Side-chain replacements in a nanobody against a Pseudopedobacter lipase helper protein

The surface that the nanobody covered on its target, the lipase helper protein from Pseudopedobacter, comprised a loop near the N-terminus and neighbouring helices, where lysines and arginines lay among aromatic and small side chains. Nothing was measured at the bench: all structures and effects on binding were computed.

Target sequence: MKRFFVTASLAMGLLMSAYAQDQKPAVKIPYYSQEFLDELKATPEQKAAINKLMDDFKAESKKVKANTALSEDEKKAEIAKLTKDRTAAYYKVLNEEQNQYIKTKRKQLATEATQTN

Starting nanobody: QVQLVESGGGLVQAGDSLRLACAASGITISDVSIGWFRQAPGKEREYIARIEKDEDDTYYADSVKGRYTISRDNAKNTAYLQMNSLKPEDTANYYCAAQASFFFGVGEEYYDYWGQGTQVTVSS

The predicted pose of the binder on its target:
Amino acid sequence: MKRFFVTASLAMGLLMSAYAQDQKPAVKIPYYSQEFLDELKATPEQKAAINKLMDDFKAESKKVKANTALSEDEKKAEIAKLTKDRTAAYYKVLNEEQNQYIKTKRKQLATEATQTN
Amino acid sequence: QVQLVESGGGLVQAGDSLRLACAASGITISDVSIGWFRQAPGKEREYIARIEKDEDDTYYADSVKGRYTISRDNAKNTAYLQMNSLKPEDTANYYCAAQASFFFGVGEEYYDYWGQGTQVTVSS
């Protein structure tokens, strides 16, 4: 990498940096992915609990979607409730250090996202 | 059906304050993270403020830090953007958005629900 010198006048090199940034594909990493759980240093027991949590969420969501007694708005409301419960349970599986890691890294990402280059 | 509706925009003078509101329906505002974005004519949309759903941690773009405050009132199911010391360069369409998805990112692409926007015009 080049050193961190930037000149204001012919900083057309900044166009190259912005250009490169604009071409990145959007890659979303789910909280429950193997990649993210490894980053958290999740234990095998924590991974198993999270996998079960996601499987249970998928199964309950499928039941709601298949329920012909519910309107589409009612199905969306039930899915929102299941989503809320799943999210709360996810954080309860993690220890304090892991939860703090997520919070700290989200703070870093939010700071970067609100800073224009 | 999830709906976010911004209000409180208008024409103000430089130095004035303005408070935008983002009324939510179909979701509980305490269950989502809320972001405010703005887009001035001919410019890219700018991510200016965020409040996390847990613990109400807040984040701001340098362009607005110290002048803007994001908050929410769970009883009214409404998020707010208090804008102080307004400048002509703050003229933009302002959007609120909500992130409910279970993805680790916080950038613009992670917001699931968007309001229609409210115009703020700051005259010199």

Residues were numbered sequentially along each chain, without an antibody numbering scheme. Each mutant was made from, and compared with, the best design so far, called the incumbent.

The Tyr59Trp mutant, in CDR2, was predicted to bind more strongly than the starting design. Tyrosine had rested against target Lys107 and Ala110. Tryptophan kept both, reached Thr111 and Thr114, and hydrogen-bonded to Thr111, suggesting that the larger ring suited this helix face. Nearby, binder Asp57 gained a salt bridge to target Lys107, and binder Tyr47 moved from target Ala113 and Thr114 to Ala110. The replacement was carried forward.

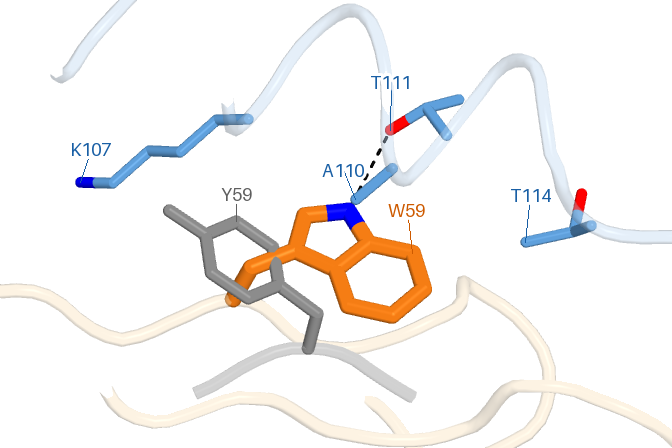
Tyr59Trp beside target Lys107, Ala110, Thr111 and Thr114, with the old side chain gray, the new one orange and target residues blue. These views use one predicted model apiece and draw its polar contacts as dashes; only those that persist from model to model count as bonds in the text.

Following Phe102Tyr in CDR3, the complex was predicted to be far less stable. Phenylalanine had nestled among target Tyr31, Tyr32, Met54, Arg86, Thr87 and Tyr90, its backbone hydrogen-bonded to that of Tyr31. The mutant could not be placed reliably, perhaps because this pocket lacked room or a partner for the added hydroxyl.

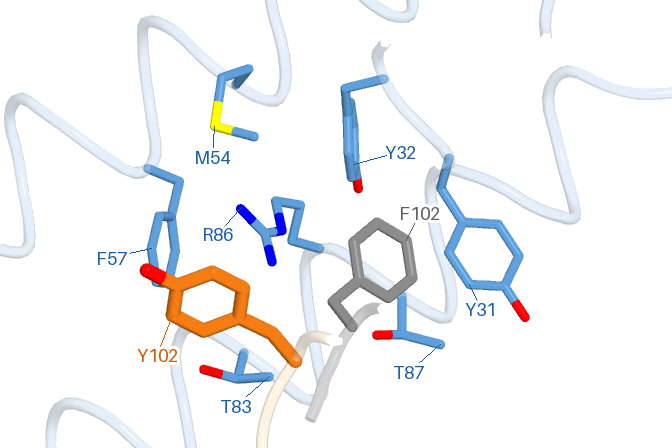
Phe102Tyr among target Tyr31, Tyr32, Met54, Arg86 and Thr87.

Glu55Asp in CDR2 was expected to leave complex formation essentially unaffected. Glutamate had no consistent partner in this incumbent, whereas aspartate formed a salt bridge with target Lys103. Binder Gln99 lost a hydrogen bond to target Arg106, possibly offsetting the gain, and the incumbent stayed.

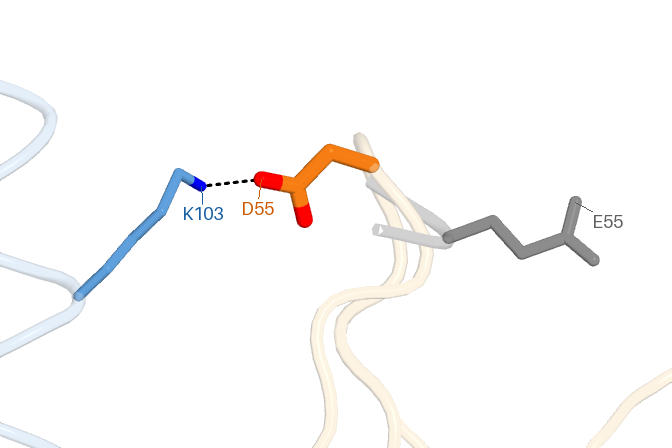
Glu55Asp beside target Lys103.

The Asp54Met mutant, also in CDR2, was modelled as a stronger binder than the incumbent. Aspartate had only grazed target Lys103, while methionine lay against Thr87 and Ala88. Its flexible, nonpolar chain probably suited these small residues. Although binder Asp31 lost its packing against target Lys84, this mutant became the incumbent.

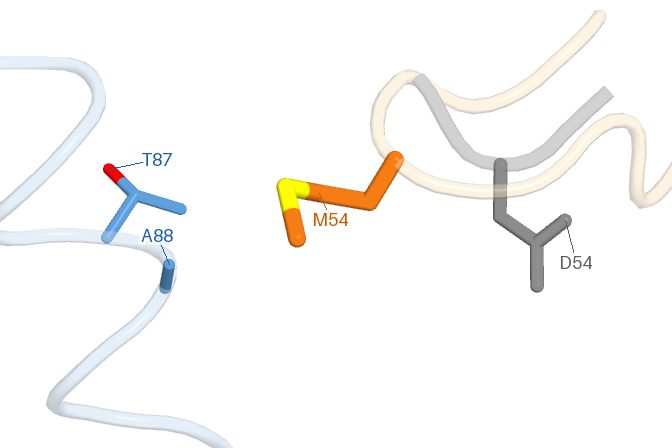
Asp54Met with target Thr87 and Ala88, the old binder superposed on the new pose.

With Phe103Val in CDR3, the computed stability of the complex fell. The ring had spanned Lys28, Ile29 and Pro30 of the target loop, and valine no longer reached Pro30. Binder Glu109 also lost its backbone hydrogen bond to target Lys28. The smaller side chain appeared to cover the loop less well.

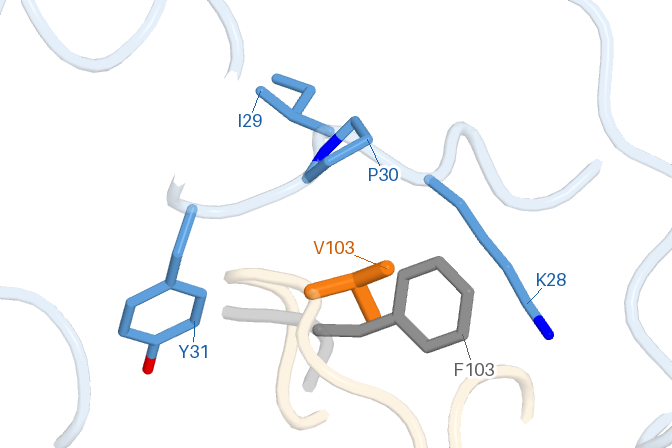
Phe103Val against target Lys28, Ile29, Pro30 and Tyr31.

The reversion Trp59Tyr was predicted to disfavor complex formation. Tyrosine retained target Lys107 and Ala110 but gave up Thr111, including the hydrogen bond, and Thr114. Binder Met54 also came away from target Thr87 and Ala88. The result supported the value of the longer reach of tryptophan, which was retained.

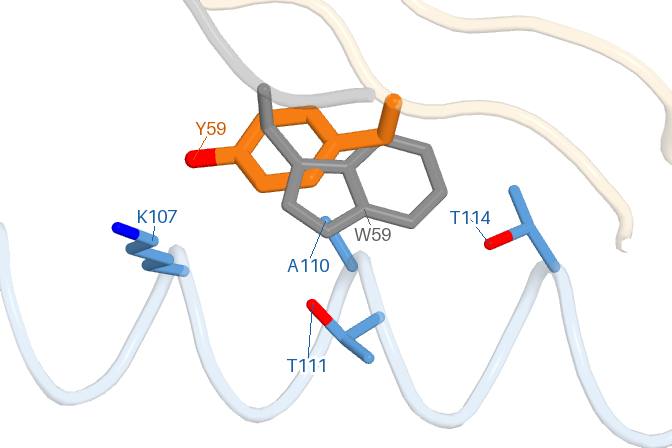
Trp59Tyr beside target Lys107, Ala110, Thr111 and Thr114.

The Phe103Ile mutant was a weaker predicted binder than the incumbent. Isoleucine touched target Lys28, Ile29 and Pro30, as phenylalanine had, although binder Phe104 lost a backbone hydrogen bond to target Arg106. A flat ring may have fitted the loop better than a branched chain reaching the same residues.

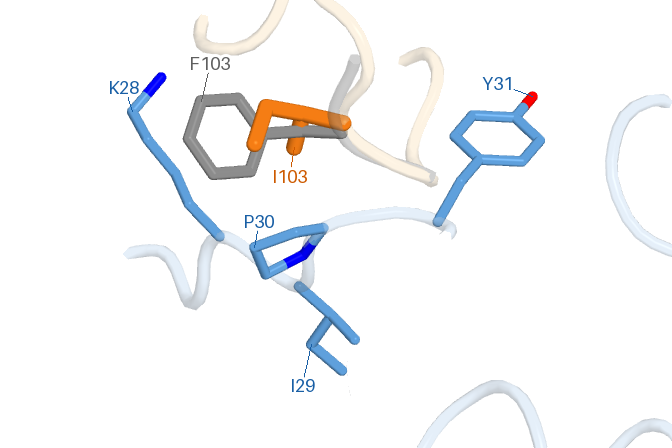
Phe103Ile against target Lys28, Ile29, Pro30 and Tyr31.

Following Tyr110Asp in CDR3, the modelled complex was much less stable. Tyrosine had lain against target Lys28, and no dependable arrangement emerged for the mutant. An acid might seem a natural partner for lysine, but contact between the ring and the lysine's hydrocarbon stem plausibly mattered more.

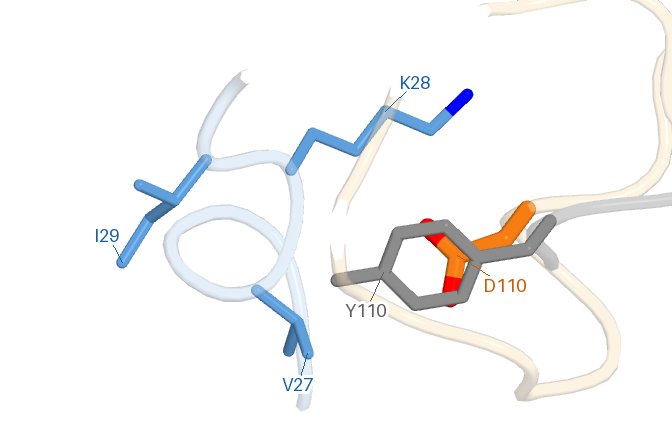
Tyr110Asp near target Val27, Lys28 and Ile29.

Phe104Asp in CDR3 was expected to disfavor complex formation strongly. Phenylalanine had sat among target Tyr31, Phe36, Ile102, Lys105, Arg106 and Leu109, with a backbone hydrogen bond to Ile29. Aspartate instead formed a salt bridge with target Lys28, the binder shifted, and binder Phe102 lost its hold on target Tyr31. The ring had apparently served as a hydrophobic anchor between loop and helix.

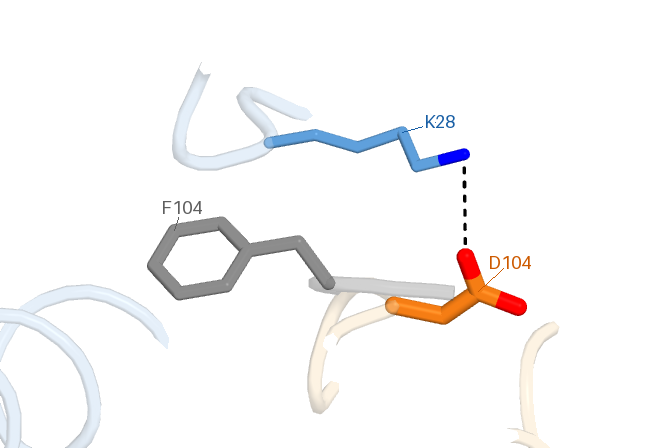
Phe104Asp with target Lys28, the old binder superposed on the new pose.

The Tyr110Glu mutant was predicted to be a far weaker binder. The ring that had met target Lys28 was gone, and the binding geometry became uncertain. Since the longer acid fared like aspartate, short reach alone seemed an unlikely explanation.

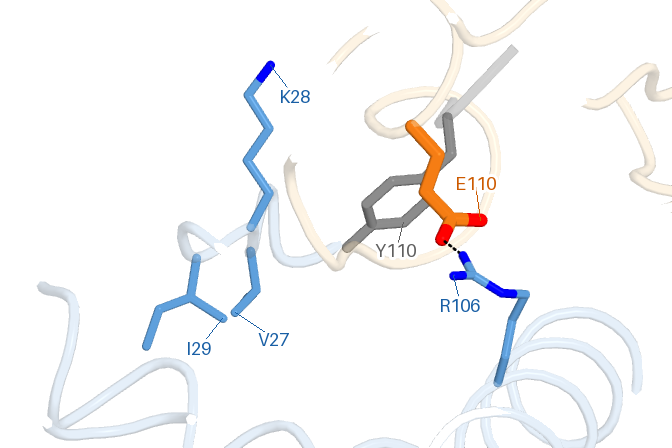
Tyr110Glu near target Val27, Lys28, Ile29 and Arg106.

After Asp31Glu in CDR1, the complex was computed to be about equally stable. Aspartate had only brushed target Lys84, and the longer glutamate settled against it, but binder Met54 lost contact with target Thr87 and Ala88. These changes may have cancelled, and the replacement was not kept.

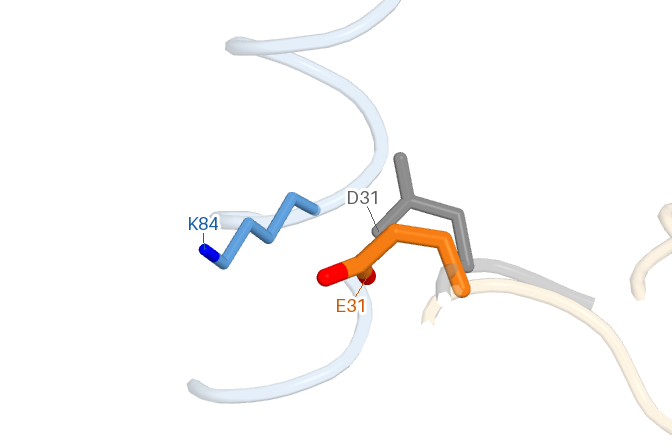
Asp31Glu beside target Lys84.

Phe103Gln disfavored complex formation in the prediction. Glutamine kept target Lys28 and Pro30 and made a backbone hydrogen bond to Arg106 but lost Ile29, while binder Met54 lost target Ala88. Together with valine and isoleucine, this polar side chain pointed to a preference for the aromatic ring.

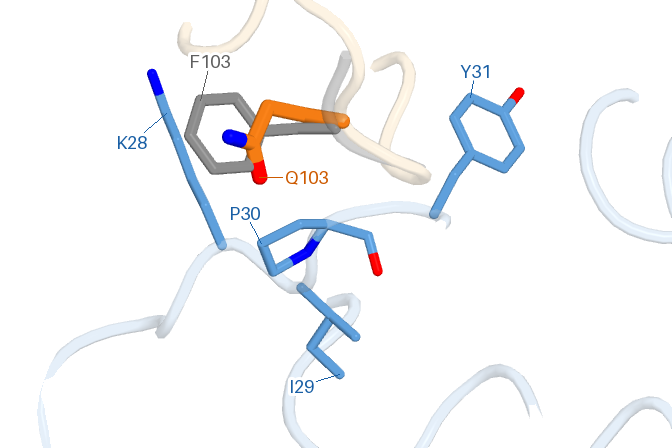
Phe103Gln against target Lys28, Ile29, Pro30 and Tyr31.

The Glu52Trp mutant, in CDR2, was modelled as a much weaker binder. Glutamate had formed a salt bridge with target Arg106, and the mutant could not be positioned with confidence. Loss of the charge, the bulk of the indole, or both could have been responsible.

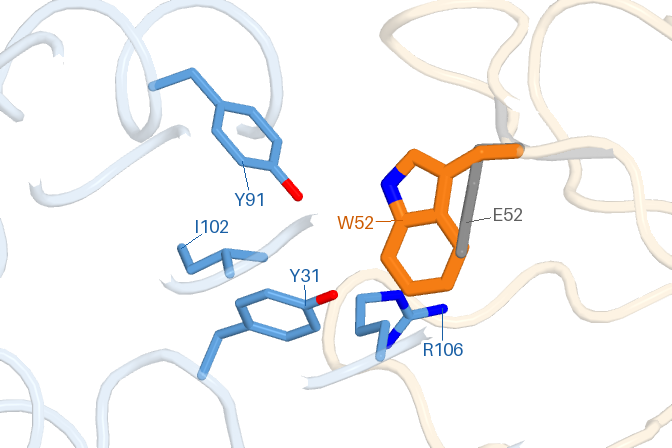
Glu52Trp superposed on the earlier pose, with target Tyr31, Tyr91, Ile102 and Arg106.

Following Tyr110Ser, the predicted complex was less stable. Serine gave up the tyrosine's contact with target Lys28 and only skimmed Val27. The penalty was smaller than with either acid, suggesting that removing the ring was costly and that negative charge here added to the cost.

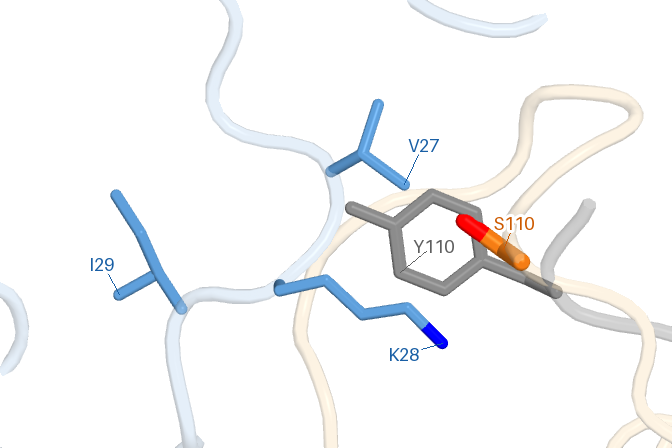
Tyr110Ser near target Val27, Lys28 and Ile29.

Glu55Asp, now made in a binder carrying Met54, was predicted to favor complex formation. Both acids formed a salt bridge with target Lys103, and binder Phe104 lost its backbone hydrogen bond to target Arg106, so the contacts did not explain the gain. The earlier neutral result suggested a dependence on the neighbouring binder residue 54. The replacement was carried forward.

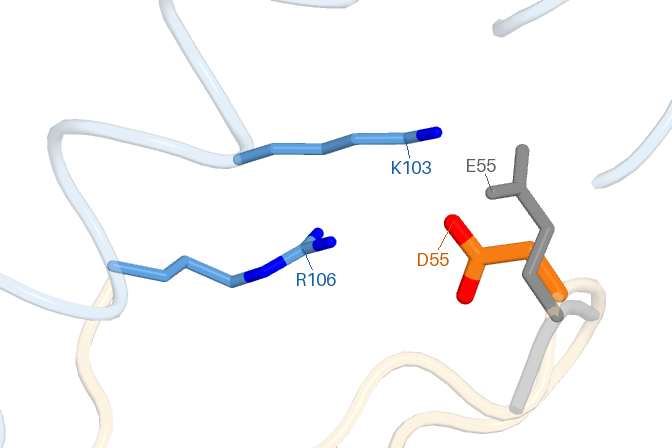
Glu55Asp with target Lys103 and Arg106.

The Gly105Asp mutant, in CDR3, was computed to bind far more weakly than the new incumbent. Glycine had scarcely met target Leu109, and aspartate made only glancing contacts with Val27, Lys28, Ile29, Arg106 and Leu109. Binder Glu109 came away from target Lys28, and binder Glu52 lost its packing against target Arg106. CDR3 may have needed the small size or backbone freedom of glycine.

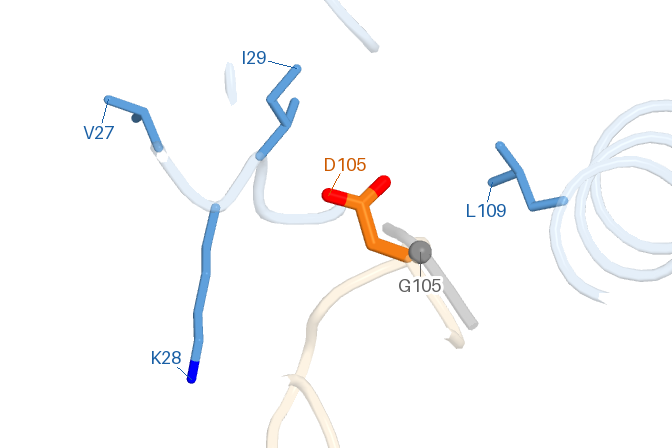
Gly105Asp among target Val27, Lys28, Ile29 and Leu109.

When Glu52Trp was repeated in the binder carrying Asp55, the modelled complex was again far less stable. Glutamate had both lain against target Arg106 and paired with its charge, whereas tryptophan gave no trustworthy placement. The penalty thus held in both backgrounds.

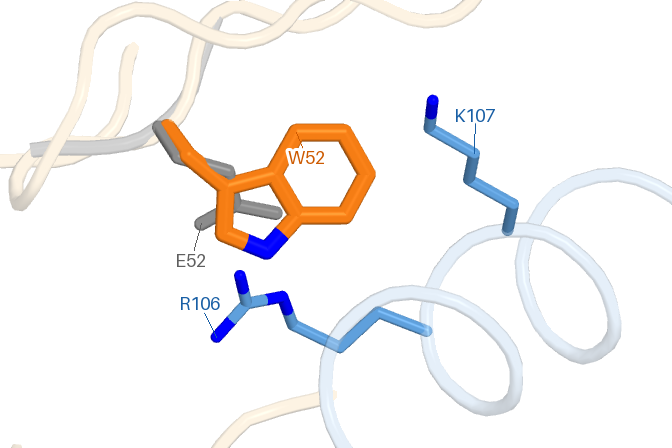
Glu52Trp superposed on the earlier pose, with target Arg106 and Lys107.

Val106Met in CDR3 was expected to have little effect on complex formation. Both side chains touched target Arg106, Leu109 and Ala110, so the extra length seemed to add little. Binder Tyr47 and Thr58 gained backbone hydrogen bonds to target Thr114 and Lys107, respectively, while binder Phe104 lost its packing against target Arg106. Valine was retained.

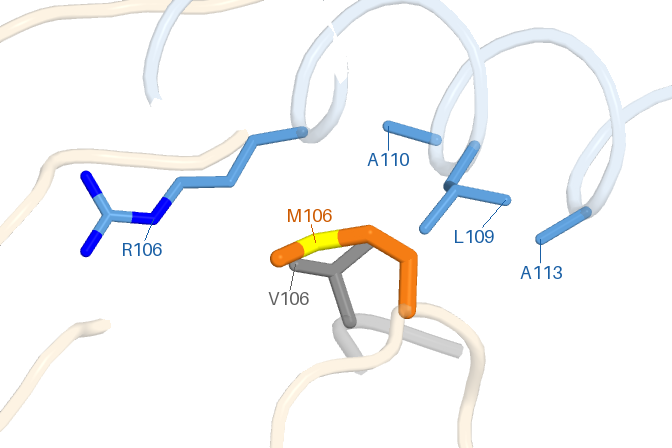
Val106Met beside target Arg106, Leu109, Ala110 and Ala113.

The best design overall carried Tyr59Trp, Asp54Met and Glu55Asp. Its predicted binding ranked far above that of the starting design, and its interface was modelled with confidence.

Final nanobody: QVQLVESGGGLVQAGDSLRLACAASGITISDVSIGWFRQAPGKEREYIARIEKMDDDTWYADSVKGRYTISRDNAKNTAYLQMNSLKPEDTANYYCAAQASFFFGVGEEYYDYWGQGTQVTVSS

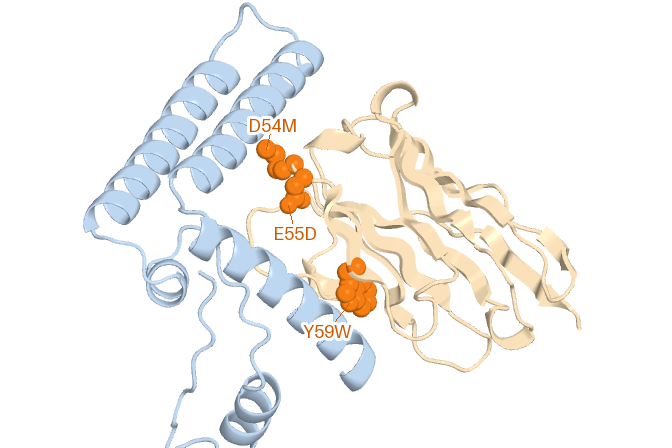
The whole final complex, with the target pale blue, the binder pale orange and side chains that differ from the start as orange spheres.

Taken together, the predictions favored a binder with aromatic side chains in CDR3: Phe102 and Phe104 seated between the target's loop and helices, with their backbones bonded to the loop, Phe103 across target Lys28 to Pro30, and Tyr110 against target Lys28. In CDR2 they favored a large ring able to donate a hydrogen bond at position 59 and a flexible nonpolar chain at 54. Binder Glu52, Asp55 and Asp57 supplied acids opposite target Arg106, Lys103 and Lys107, respectively, although Asp57 was never varied. Binder positions 31 and 106 tolerated the conservative replacements tried.

The changes to avoid in the binder, according to the predictions, were a hydroxyl on Phe102, loss of the ring at 103 or 110, tryptophan at 52, and acids at 104, 105 or 110. Despite the target's many basic residues, negative charge was a poor substitute for the rings and the glycine of CDR3.